# Reading a minibinder's interface with an SRPBCC family protein

The binder covers a largely hydrophobic helical surface, edged with basic side chains, on an SRPBCC family protein from Chloroflexota. It is a helical minibinder of 66 residues. All structures and binding effects described here are computed, not measured.

Target: MPRLSLTSLIPGAPKEVFQYVTKFPVSGNPALAILEDTYGKVIESTGNIYIFHDKQHDYITWECQFDAPHKRTMKALNSSWSDRTDTFIKAGANTLWTIDWQSKATGLAVYTQWMAFHIKVKREAYRNIIDPVVSHFRDTNK

Starting binder: MLTKKEVKKDVKEFKKEHPKISKQLVKLIKKDKKTLDELIKEAAKLGPEFVKEFLEYLEEIAKAED

Each mutant is built from, and compared with, the working design, meaning the best binder so far. Mutations are always in the binder.

## Around target M115

Do I21->L and F54->K improve binding, or are they a liability?

Prediction: They are a serious liability, and no reliable pose emerges. Originally, I21 rests against target Y111 and W114, and F54 against T112 and M115. Burying a charged lysine there is probably costly, though the change at 21 may contribute.

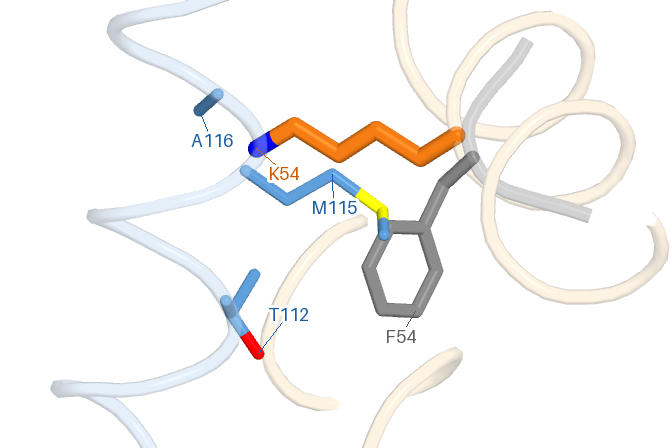
F54->K overlaid on the earlier pose near target T112, M115 and A116, with the old side chain gray, the new one orange and target residues blue. Throughout, dashed lines are the polar contacts of just the one model drawn; the discussion ignores those that don't recur across predictions.

If L2->W and L58->F were the only differences from the working design, would binding remain the same?

Prediction: No, it would decrease. L2 grazes target R123, while W2 finds no lasting contact. F58 meets target M115 just as leucine does. The added bulk brings no new partner, but the contacts do not explain the decline.

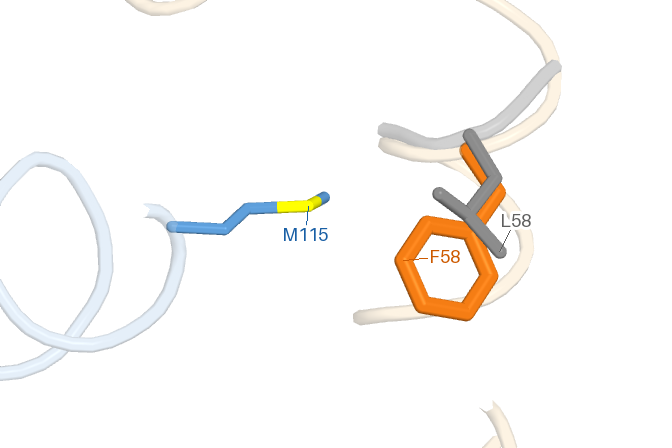
L58->F beside target M115.

Is binding better after F14->H and F54->L, or not?

Prediction: It is much worse, with no dependable placement on the target. F14 normally lies against target W114, M115 and H118, and F54 also touches M115. Histidine is more polar and leucine smaller, so either could weaken this hydrophobic cluster.

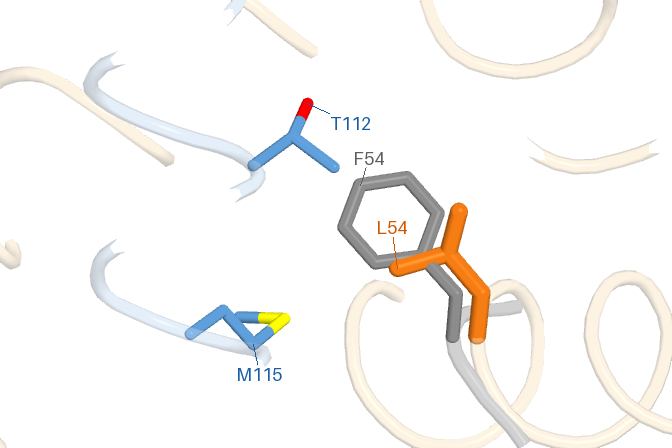
F54->L overlaid on the earlier pose near target T112 and M115.

In which direction do L25->W and L58->F push binding?

Prediction: Downward. W25 adds target Y111 to leucine's contact with M115, but F58 loses its hold on M115. Elsewhere, binder E42 leaves target T112, and like charges approach: binder K9 near target R123, and binder E53 near target E124. The larger rings may crowd the interface.

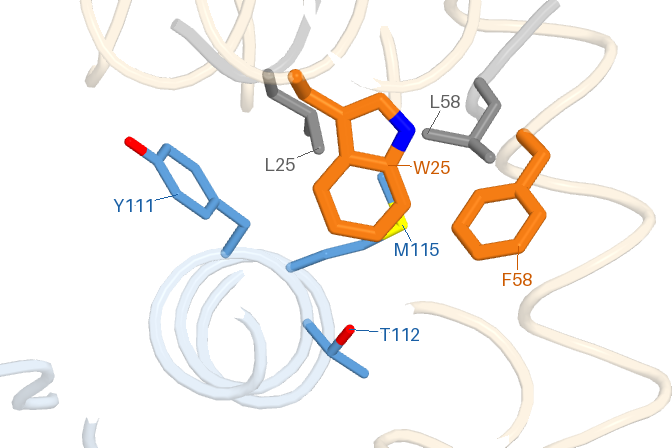
L25->W and L58->F near target Y111, T112 and M115.

## Along the target helix from L108

What do L39->W and L46->N do to the binder's affinity?

Prediction: They lower it. W39 keeps leucine's contact with target L108 and adds Y111. L46 skims target T112, Q113, A116 and K120, whereas N46 skims only K120. The binder shifts, and its I21 loses target Y111 and W114, suggesting that the new contact comes at the expense of established ones.

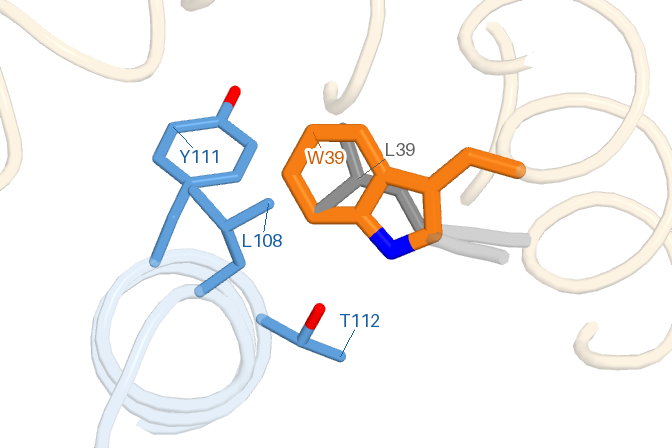
L39->W near target L108, Y111 and T112.

Relative to the working design, is the mutant with H18->I and L39->F a tighter or a looser binder?

Prediction: Far looser, and its pose is uncertain. H18 originally touches target W114 and hydrogen-bonds to target H118, a bond isoleucine's side chain cannot make. A ring at 39 may also fit poorly beside target L108. The two effects cannot be separated.

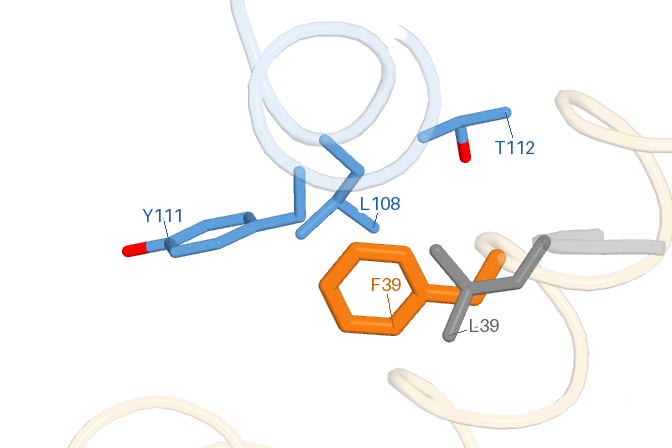
L39->F near target L108, Y111 and T112.

Do L46->F and Y57->F improve binding, or are they a liability?

Prediction: They improve it, and both enter the working design. Where L46 only skims the surface, F46 settles against target T112, A116 and K120, plausibly filling spare room. F57 retains tyrosine's contacts with target M115 and I119, without a hydroxyl to accommodate beside these nonpolar groups. Binder D10 also gains a backbone hydrogen bond with target H118.

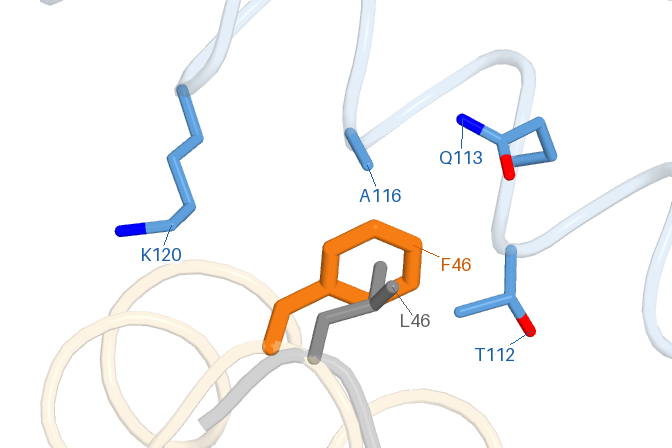
L46->F near target T112, Q113, A116 and K120.

If L25->A and E42->A were the only differences, would binding remain the same?

Prediction: No, it would increase, so both are kept. A25 only brushes target Y111 and M115, which leucine contacts fully. A42 preserves glutamate's contacts with target A109 and T112 without the charge. Smaller side chains may let the helices sit closer, consistent with a new backbone hydrogen bond between binder L39 and target T112.

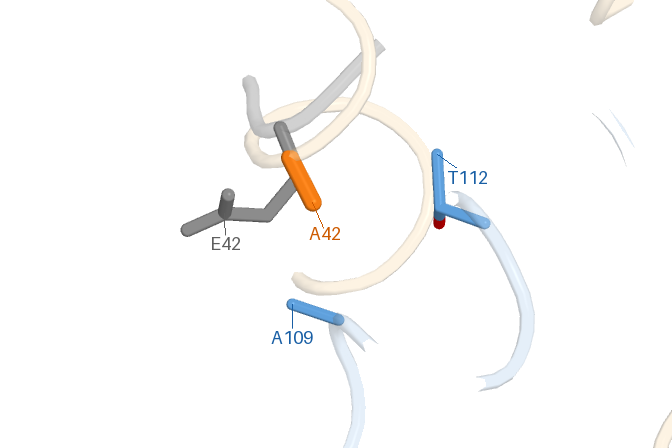
E42->A near target A109 and T112.

## The face around target Y111 and W114

Is binding better after I21->F and F57->E, or not?

Prediction: It is far worse, and no convincing pose is found. In the working design, I21 contacts target Y111 and W114, while F57 covers M115, H118 and I119. Glutamate would bring charge to a mostly nonpolar patch, and phenylalanine may be too bulky at 21.

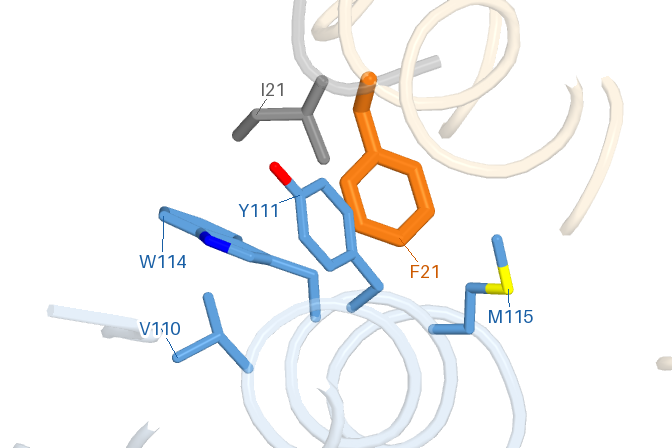
I21->F overlaid on the earlier pose near target V110, Y111, W114 and M115.

In which direction do F14->Y and F50->N push binding?

Prediction: Sharply downward, leaving the complex without a trustworthy pose. F14 sits against target W114, M115 and H118, and F50 against A116, I119 and K120. Both mutations add polarity to hydrophobic contacts, and asparagine also removes a ring. Either could be responsible.

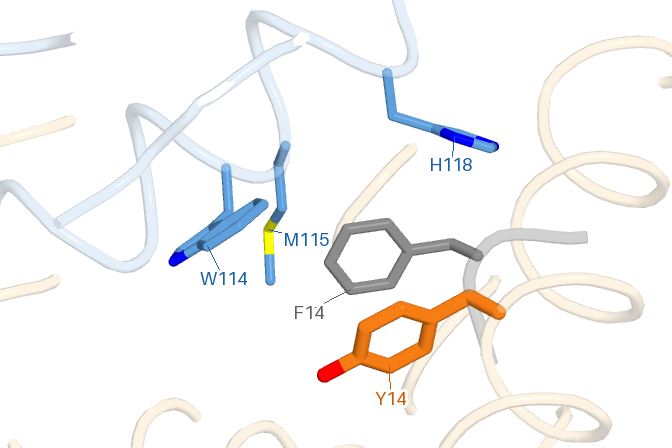
F14->Y overlaid on the earlier pose near target W114, M115 and H118.

What do I21->F and A25->L do to affinity?

Prediction: They lower it greatly. F21 keeps target W114 but loses isoleucine's contact with Y111. Restored L25 presses on Y111, which alanine only brushes, and binder L28 loses target L108. Enlarging two residues a helical turn apart may wedge this helix out of position.

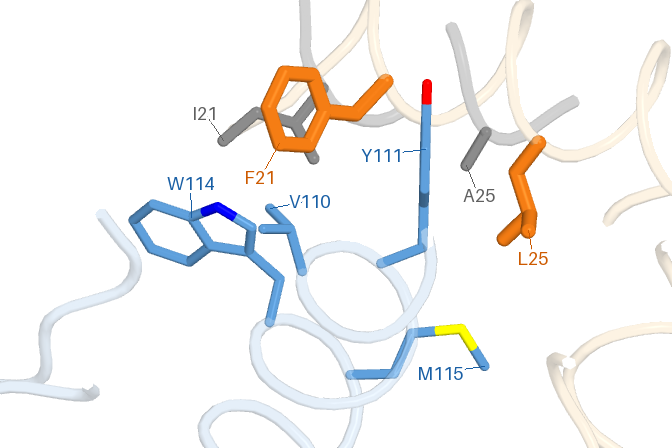
I21->F and A25->L near target V110, Y111, W114 and M115.

## Across the center and rim

Is the mutant with T35->N and I61->L a tighter or a looser binder than the working design?

Prediction: Tighter, and it becomes the working design. N35 touches target L108 as threonine does, and L61, like isoleucine, hardly reaches M115, so these contacts do not explain the gain. It may come from adjustments elsewhere: binder Q24 now hydrogen-bonds to target Y111, binder A25 rests against that ring, and binder K45 hydrogen-bonds to the backbone of target S80.

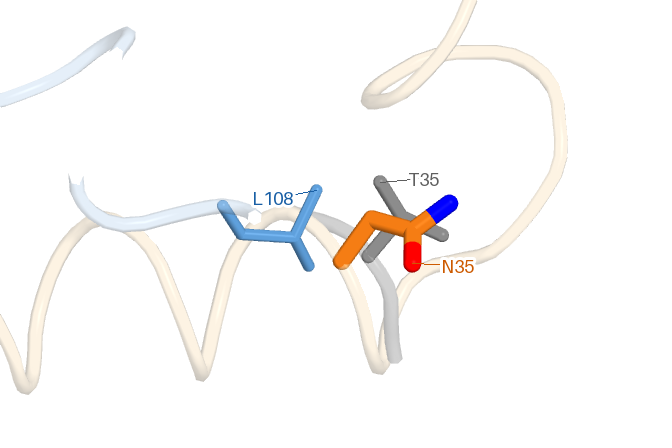
T35->N beside target L108.

Do Q24->L and F54->H improve binding, or are they a liability?

Prediction: They are a liability. L24 still touches target Y111 but gives up glutamine's hydrogen bond. H54 keeps phenylalanine's contacts with target T112 and M115 and adds a hydrogen bond to T112. That bond apparently cannot offset the lost one, the greater polarity at 54, or both.

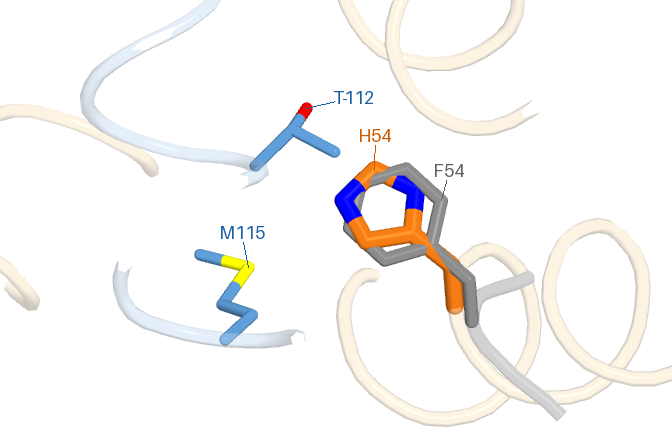
F54->H near target T112 and M115.

If F14->L and F57->I were the only differences, would binding remain the same?

Prediction: No, it would fall steeply. L14 keeps target M115 and H118 and gains I119, but loses W114. I57 keeps target I119 but loses M115. The hydrogen bonds from binder D10 and Q24 also disappear, although binder E53 gains a salt bridge with target R123. Hydrophobicity alone seems insufficient without the rings' reach.

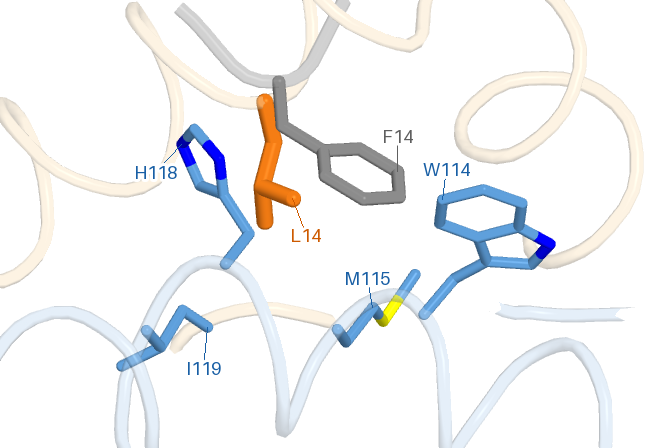
F14->L near target W114, M115, H118 and I119.

Is binding better after D10->E and E17->R, or not?

Prediction: It is about the same, so the working design stands. E10 lacks aspartate's salt bridge with target R123, but adds another hydrogen bond with H118 and a contact with I119. Binder E53 now pairs with R123, perhaps compensating. E17 only grazes target H118 and K122, and R17 has no consistent partner.

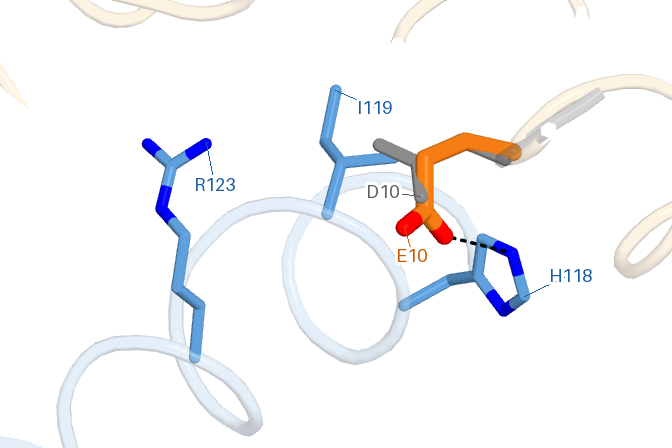
D10->E near target H118, I119 and R123.

In which direction do E17->I and L28->A push binding?

Prediction: It essentially stays put, and neither is kept. I17 remains marginal, brushing target H118. A28 barely reaches target L108 and Y111, which leucine contacts fully, and binder Q24 loses its hydrogen bond to Y111. These contacts may be dispensable, unless the change at 17 masks a cost.

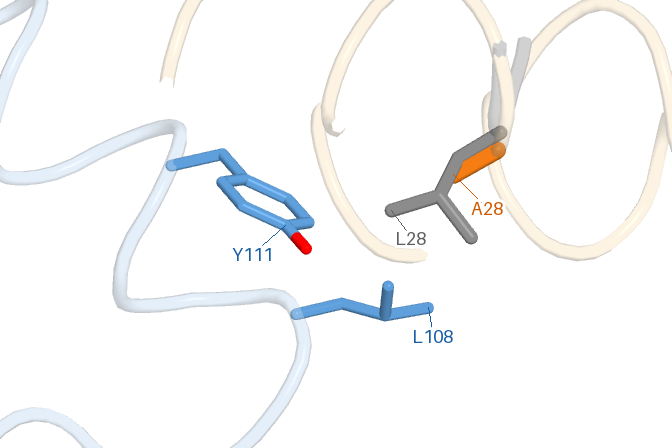
L28->A near target L108 and Y111.

## What the target wants

The best design carries L46->F, Y57->F, L25->A, E42->A, T35->N and I61->L. It is predicted to bind far better than the starting binder, with a confidently modelled interface.

Final binder: MLTKKEVKKDVKEFKKEHPKISKQAVKLIKKDKKNLDELIKAAAKFGPEFVKEFLEFLEELAKAED

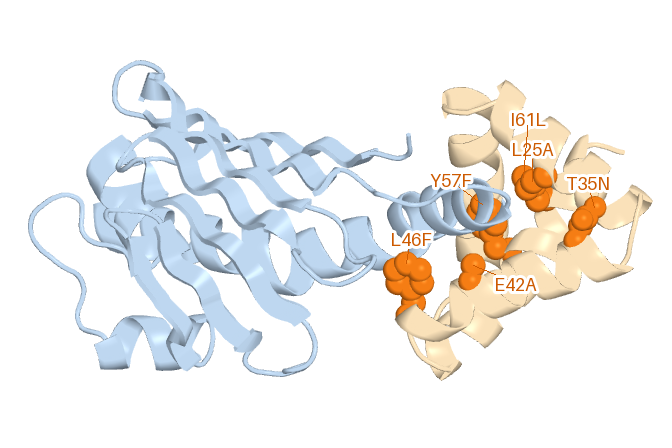
The final complex, with the target pale blue, the binder pale orange and side chains that differ from the start as orange spheres.

Because mutations come in pairs, preferences at single positions are inferences. The predictions favor phenylalanines at binder positions 14, 46, 50, 54 and 57, covering the target helix from T112 to K120, with M115 at the center. They favor moderate aliphatic side chains at 21, 39 and 58, and alanines at 25 and 42.

At the rim, the favored design pairs binder Q24 with target Y111, binder K45 with target S80, and binder D10 with target R123, and keeps binder H18 against target W114. Binder positions 10, 17 and 28 appear more tolerant.

The predictions argue against putting charged, polar or smaller side chains in place of the central phenylalanines, and against forcing rings into positions 21, 25, 39 or 58.